# Antibody Fv variants against a LuxR family regulator

The target is a LuxR family transcriptional regulator from Brevundimonas, possibly a single domain of it.

Target sequence: MDVGSQRFALSPRELECLIWVTRGKSSGDIGGILGLSPRTVDSYLEKVCSKLRVRTRIEAVAVAVRAGVIEPD

Starting Fv, numbered sequentially along each chain: VH: EVQLVQSGAEVKKPGASVKVSCKASGYNSTYSLMHWVRQAPGQGLEWIGGILPGARYNFYRRKFQGRVTMTADTSTSTVYMELSSLRSEDTAVYYCARLDFPRKDYSNYWGQGTLVTVSS VL: DVQVTQSPSSLSASVGDRVTITCRSSQSLIDNDGDNQLSWYLHKPGKAPQLLIYEASNRESGVPDRFSGSGSGTDFTLTISSLQPEDFATYYCQQSYTAYFTFGQGTKVEIK

In silico complex, binder last:
Amino acid sequence: MDVGSQRFALSPRELECLIWVTRGKSSGDIGGILGLSPRTVDSYLEKVCSKLRVRTRIEAVAVAVRAGVIEPD
Amino acid sequence: EVQLVQSGAEVKKPGASVKVSCKASGYNSTYSLMHWVRQAPGQGLEWIGGILPGARYNFYRRKFQGRVTMTADTSTSTVYMELSSLRSEDTAVYYCARLDFPRKDYSNYWGQGTLVTVSS
Amino acid sequence: DVQVTQSPSSLSASVGDRVTITCRSSQSLIDNDGDNQLSWYLHKPGKAPQLLIYEASNRESGVPDRFSGSGSGTDFTLTISSLQPEDFATYYCQQSYTAYFTFGQGTKVEIK
């Protein structure tokens, strides 16, 4: 799977949310960090999953790590 | 009040490296993307890359991959952009910028710019 | 990469003229919330770029109403309804649909 040249074509908010997931942050935590509701964070992460053709945020992290876009902690 | 204050102008020789700093105040820079944009003389604006300081995550335009490194010191709210193997084409004003908004308001803030001159 | 291309590259105009600048994207910029992720900036030598319009049509606070943005998807327009002396500058569109931002090549608006 090639998620490469545009880093999944993720939006800025989608990328920020996914990065914070890799740092062990919950949707509530991310909402506090970004000034968004937890539901809005969930919506961004659902869109990430759709764009990466996976079902879960954990799978999304795995795909992003494999592609070298996100560094695991 | 949000402020982004950059380090001063630099003159470098080809092949050297330059490290430009950007100190943020007036917001929590640890949790916000910081972008770097440059403008060479007679050219348009060019996005270089960005960093999310608190996550220690950076991402770069392909053209700069391998020559640029962005780092952060969250204790001083300072982000750095280092560009190596300088060429005359790298002569430009370099800006740090916050290009996201925290809520419903779009907030856009730029540093004052740092002139980097690469000459023999 | 998402490319944005401006037209024209430059133009000459007089104070009071209506100025129109276009920006075309290589792909749709409508995000998952239905918002167009395109911004317009004004840039003058020696100063940082100034945001004029975000999300295609929203004026940034403090920007005069002679500046307006329109368009959706791939085609966008910045209009200056009556050019003022301080509006002679270079204008850029910028996509924020992806985290890897791109700027248009710029449109220089010069005094005739």

All structures and outcomes here are computed predictions of interface quality, and none has been checked by experiment.

## Heavy CDR-H2 and light CDR-L3

Mutant 1, with leucine in place of heavy Tyr57 and proline in place of light Ser96, ranks lower than the starting parent. Heavy Tyr57 lies against target Leu15, Ile19, Val69 and Ile70 and hydrogen-bonds to the Val69 backbone, while light Ser96 only grazes target Pro12. The mutant cannot be placed reliably, and neither substitution can be blamed alone.

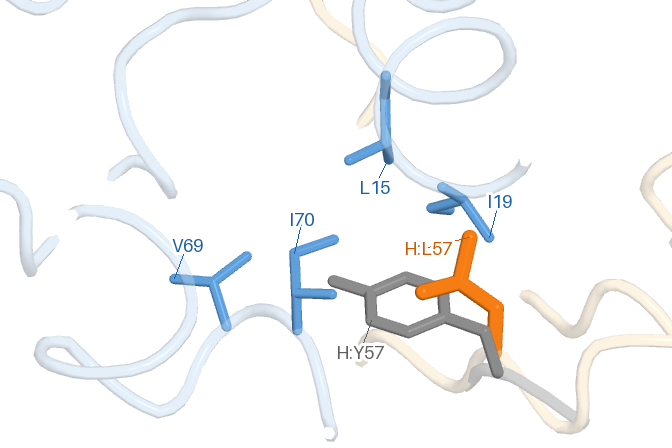
Leucine (orange) in place of heavy Tyr57 (gray), overlaid on the parent's pose, with target Leu15, Ile19, Val69 and Ile70 in blue. Here and below, any dashes link polar atoms that lie close in one sampled model; the text goes by what most predictions agree on, which may be fewer bonds.

Mutant 2 has only valine in place of heavy Tyr57, and it underperforms badly in silico. No dependable complex emerges. In this parent, the shorter side chain probably gives up the ring's packing and the hydroxyl's hydrogen bond without compensation.

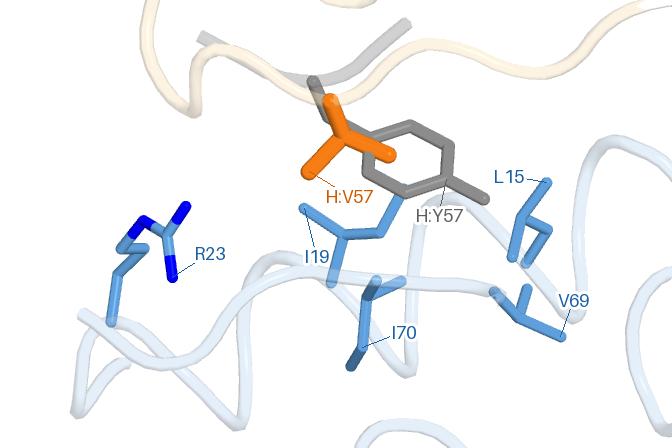
Valine in place of heavy Tyr57, near target Leu15, Ile19, Val69 and Ile70.

Aspartate in place of light Tyr100, mutant 3, is predicted to be deleterious. The tyrosine rests on target Gln6, whereas the aspartate's placement is uncertain. A carboxylate may be costly to desolvate here.

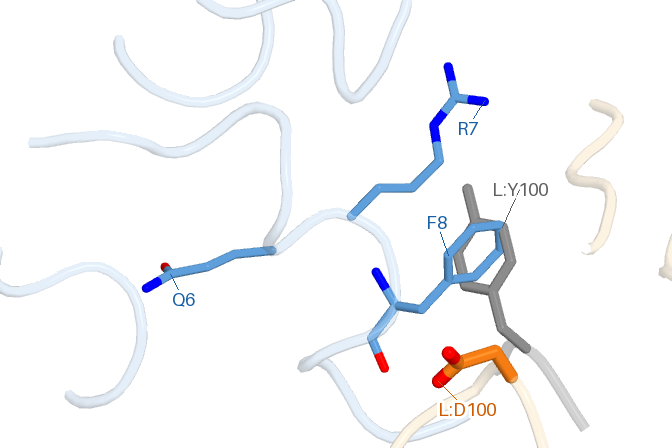
Aspartate in place of light Tyr100, with target Gln6, Arg7 and Phe8.

With tryptophan in place of light Ala99, mutant 4, the modelled interaction gets weaker. The alanine sits against target Leu15 and shares a main-chain hydrogen bond with target Leu10. The mutant has no trustworthy pose, but an indole plausibly crowds this close approach of backbones.

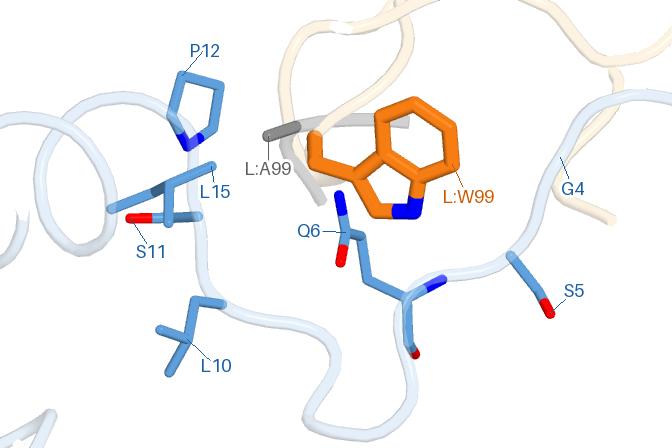
Tryptophan in place of light Ala99, among target Gln6, Leu10, Pro12 and Leu15.

## Around the CDR1 and CDR3 loops

Mutant 5 puts isoleucine in place of heavy Phe101 and is predicted to be neutral. Either CDR-H3 side chain merely brushes target Arg13, so the ring seems to contribute little. The parent is kept.

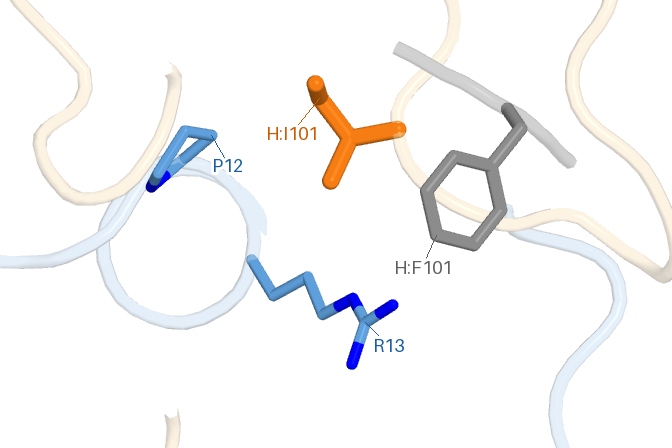
Isoleucine in place of heavy Phe101, beside target Pro12 and Arg13.

Leucine in place of light Asp33, mutant 6, ranks about level with the parent. In CDR-L1, a hydrogen bond to target Tyr44 gives way to packing against it, and neighbouring light Asn32 gains hydrogen bonding to target Ser43. The trade appears even and is not carried forward.

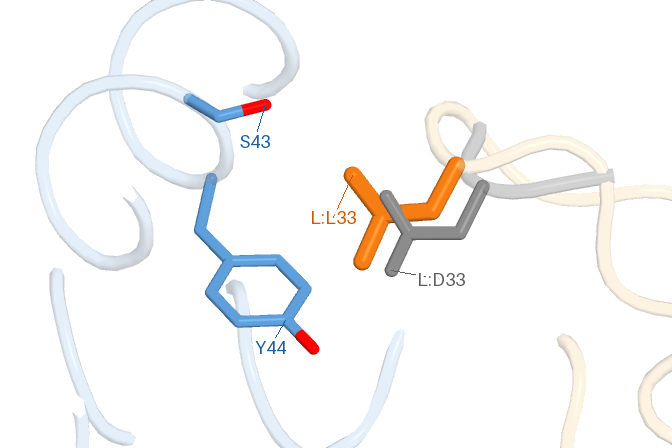
Leucine in place of light Asp33, with target Ser43 and Tyr44.

Mutant 7, phenylalanine in place of light Ala99, ranks far lower. As with tryptophan, no reliable binding mode is found. Both results suggest that a ring cannot fit beside target Leu15 while the backbone stays bonded to target Leu10.

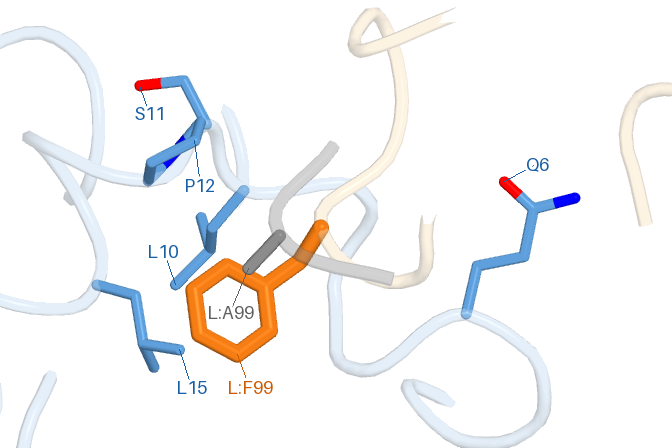
Phenylalanine in place of light Ala99, overlaid on the parent's pose near target Leu10, Pro12 and Leu15.

Mutant 8 combines tryptophan in place of heavy Tyr31 with aspartate in place of heavy Phe101, and the modelled interaction is essentially unchanged. In CDR-H1, the tryptophan covers target Trp20 and Ile33 as the tyrosine does. The aspartate only skims target Arg13 despite their opposite charges, and light Asp1 picks up a hydrogen bond to target Gln6. Neither substitution is retained.

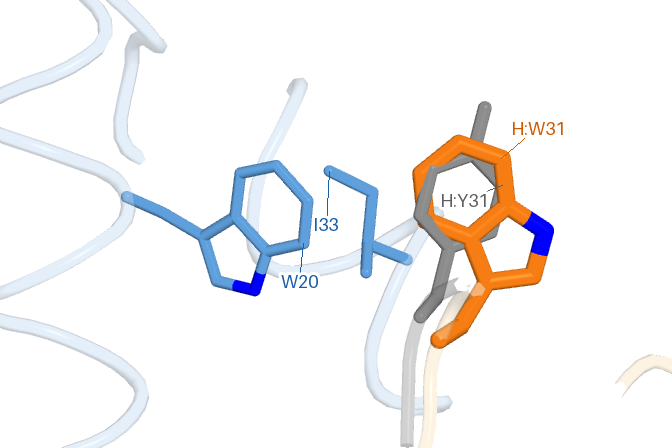
Tryptophan in place of heavy Tyr31, with target Trp20 and Ile33.

Mutant 9, with tyrosine in place of heavy Pro102, outperforms the parent in silico. The CDR-H3 proline scarcely reaches target Arg13 and Leu34. Tyrosine packs against both and against target Glu16, to which it also hydrogen-bonds. The like-charge approach of heavy Asp100 to target Glu16 disappears too, so fuller packing and less repulsion may both help. This mutant becomes the parent.

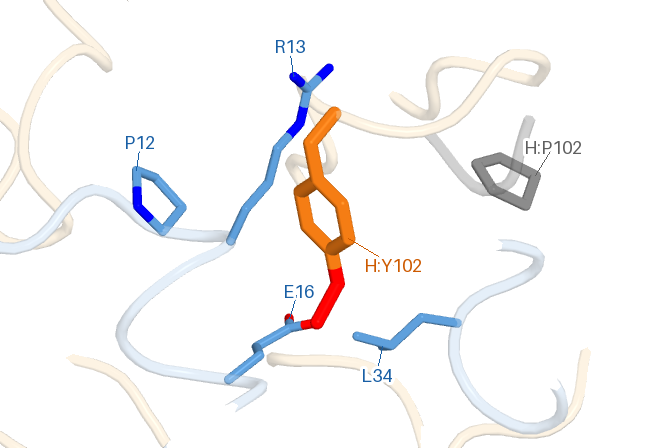
Tyrosine in place of heavy Pro102, with the old binder overlaid on the new pose, near target Pro12, Arg13, Glu16 and Leu34.

## Along the target's first helix and the loop before it

Mutant 10 pairs leucine in place of heavy Tyr57 with tyrosine in place of light Thr98, and the modelled interaction gets much weaker. In the parent, heavy Tyr57 meets target Ile19, Val69 and Ile70, and light Thr98 in CDR-L3 touches target Ala9. The mutant's pose is unresolved. Losing the hydrogen bond to target Val69, adding bulk near target Ala9, or both could be responsible.

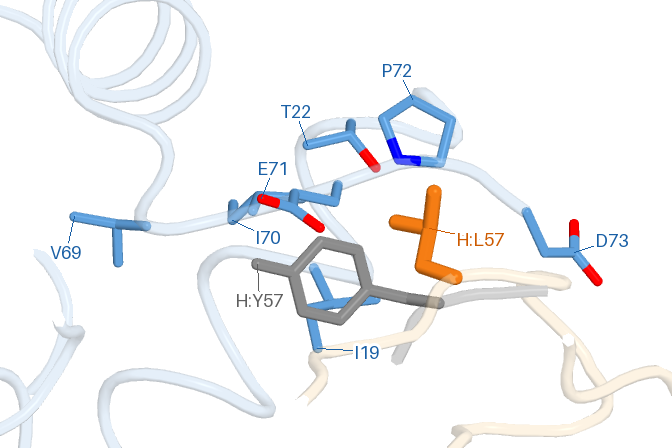
Leucine in place of heavy Tyr57, near target Ile19, Val69, Ile70 and Pro72.

Serine in place of light Tyr97 and methionine in place of light Tyr100, mutant 11, are together predicted to be neutral. Light position 97 stays at the fringe of target Leu10, Ser11 and Pro12, and light position 100 has no persistent contact in this parent or the mutant. Both rings look dispensable here, and the parent stands.

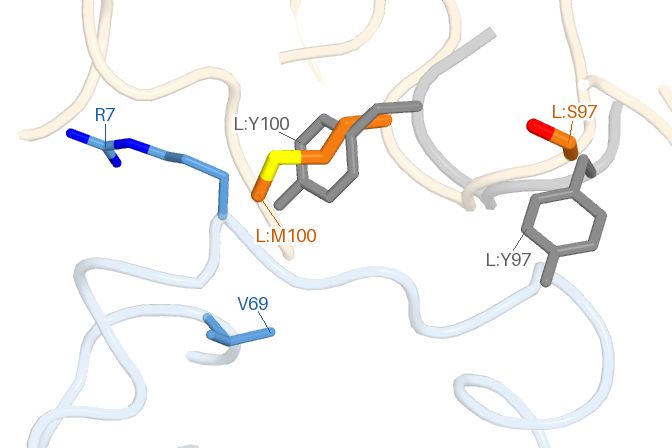
Serine in place of light Tyr97 and methionine in place of light Tyr100, with target Arg7 and Val69.

Mutant 12 carries tyrosine in place of heavy Leu33 and phenylalanine in place of heavy Arg103, and it underperforms severely in silico. The CDR-H1 leucine lies against target Glu16, and the CDR-H3 arginine against target Leu34. With no credible mutant complex, crowding by the rings and loss of positive charge remain possibilities that cannot be separated.

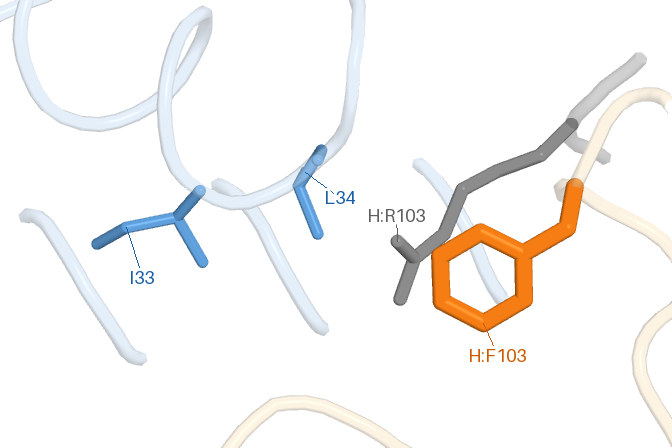
Phenylalanine in place of heavy Arg103, overlaid on the parent's pose beside target Ile33 and Leu34.

## Heavy CDR-H2 and light CDR-L1

With aspartate in place of heavy Ala55 and valine in place of heavy Tyr57, mutant 13 ranks far lower. The alanine nestles against target Trp20 and Arg23, and its backbone hydrogen-bonds to that arginine. The mutant cannot be positioned with confidence. Valine alone already fares poorly in the starting parent, so the aspartate's share is unclear.

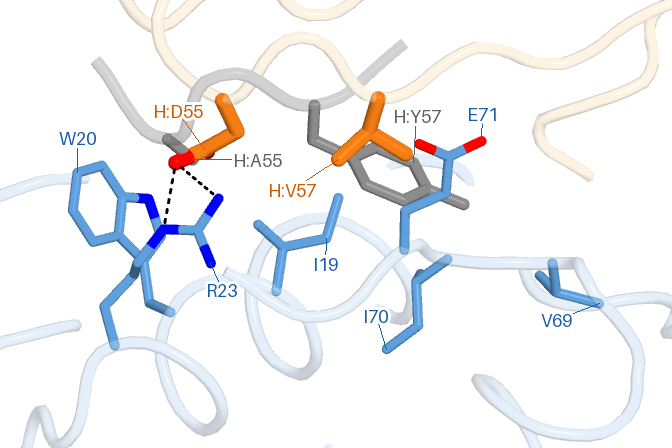
Aspartate in place of heavy Ala55 and valine in place of heavy Tyr57, with target Ile19, Trp20, Arg23 and Val69.

Mutant 14, serine in place of heavy Asn58, is predicted to be beneficial. Neither residue holds a steady target contact, so local contacts do not explain the gain. Elsewhere, heavy Tyr102 now reaches target Pro12, and light Tyr100 settles against target Ser5 and Gln6, suggesting an indirect effect. The serine joins heavy Tyr102 in the parent.

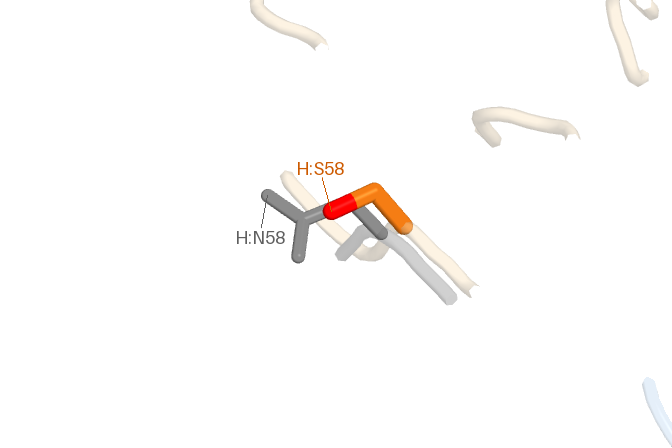
Serine in place of heavy Asn58, with no target residue near enough to draw.

Glutamate in place of heavy Ala55, mutant 15, makes the modelled interaction much weaker. The parent's alanine touches target Trp20 and bonds through its backbone to target Arg23, while the mutant finds no convincing pose. Although that arginine could attract an acid, the site seems too tight for a larger, charged group.

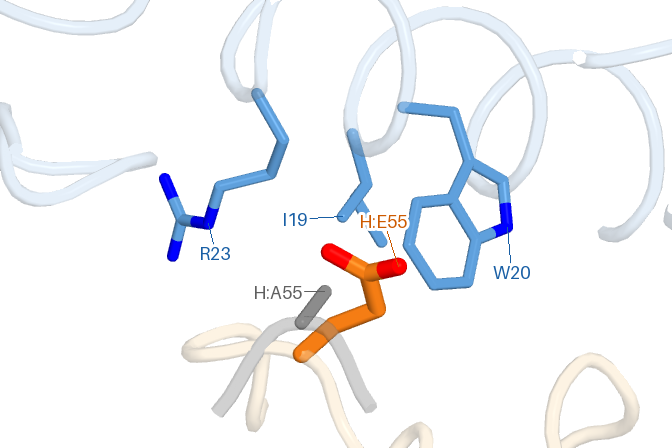
Glutamate in place of heavy Ala55, overlaid on the parent's pose near target Ile19, Trp20 and Arg23.

Mutant 16 has valine in place of heavy Tyr57 and aspartate in place of light Asn32, and it ranks far higher, becoming the parent. Light Asp32 keeps the asparagine's packing against target Lys47 and adds a salt bridge to it, although a hydrogen bond to target Glu14 gives way to a like-charge approach.

The pose also shifts. Heavy Val57 keeps target Ile19 and Ile70, loses Leu15 and Val69, and reaches Pro72. Heavy Arg56 gains packing and a main-chain hydrogen bond with target Asp73. Heavy Ala55 exchanges its hydrogen bond to target Arg23 for packing, and light Tyr100 leaves target Ser5 and Gln6. The salt bridge may support an orientation that suits valine, but heavy Ser58 is also absent from the earlier valine mutants, so no single substitution can take the credit.

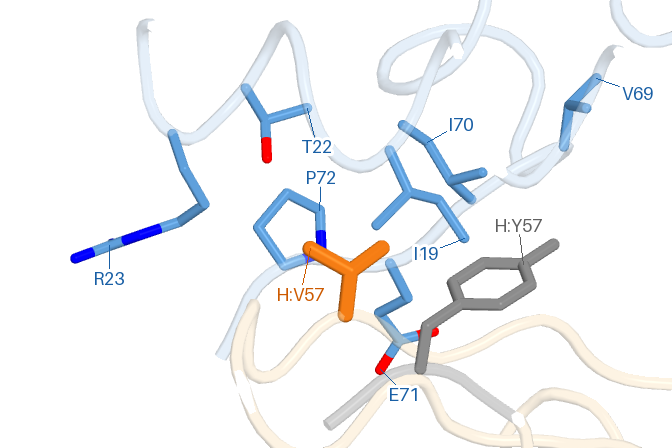
Valine in place of heavy Tyr57, among target Ile19, Arg23, Ile70 and Pro72.

## The whole interface

Mutant 16 is the best design overall and ranks far higher than the start, with a confidently predicted interface. It carries heavy Val57, Ser58 and Tyr102, and light Asp32.

Final Fv: VH: EVQLVQSGAEVKKPGASVKVSCKASGYNSTYSLMHWVRQAPGQGLEWIGGILPGARVSFYRRKFQGRVTMTADTSTSTVYMELSSLRSEDTAVYYCARLDFYRKDYSNYWGQGTLVTVSS VL: DVQVTQSPSSLSASVGDRVTITCRSSQSLIDDDGDNQLSWYLHKPGKAPQLLIYEASNRESGVPDRFSGSGSGTDFTLTISSLQPEDFATYYCQQSYTAYFTFGQGTKVEIK

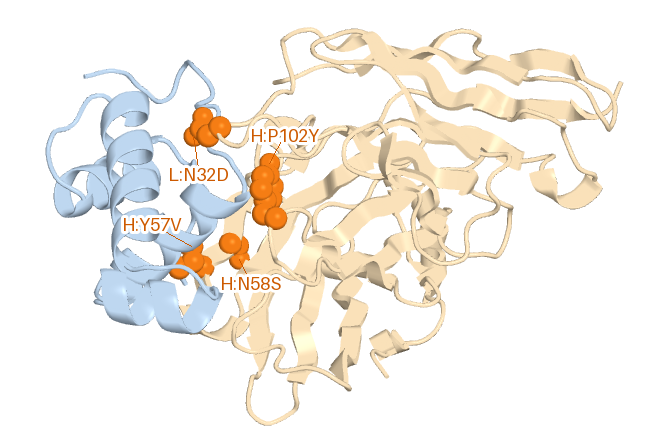
The final complex, with the target pale blue, the binder pale orange and side chains that differ from the start as orange spheres.

The predictions favor hydrophobic cover for target Leu15, Ile19 and Trp20, supplied by heavy Leu52, Val57 and Phe59 and an aromatic residue at heavy 31. They also favor tyrosine over proline at heavy 102, against target Pro12 and Arg13. In the final model, heavy Arg56 and Ser58 pair backbones with target Asp73 and Glu71, respectively.

Complementary charges accompany this packing: light Asp32 with target Lys47, light Asp33 with target Arg13, and heavy Arg56 with target Asp73. Heavy Arg103, rather than heavy Tyr102, partners target Glu16 in that model. None of these salt bridges is tested in isolation.

Where the chains approach closely, the predictions favor alanine, so avoid aromatic rings at light 99 and acids at heavy 55. Aspartate at light 100 and paired rings at heavy 33 and 103 are also disfavored, whereas heavy 101 is tolerant. Heavy 57 depends on context: tyrosine is preferred in the earlier backgrounds, and valine is favored only in the shifted pose, alongside heavy Ser58 and light Asp32.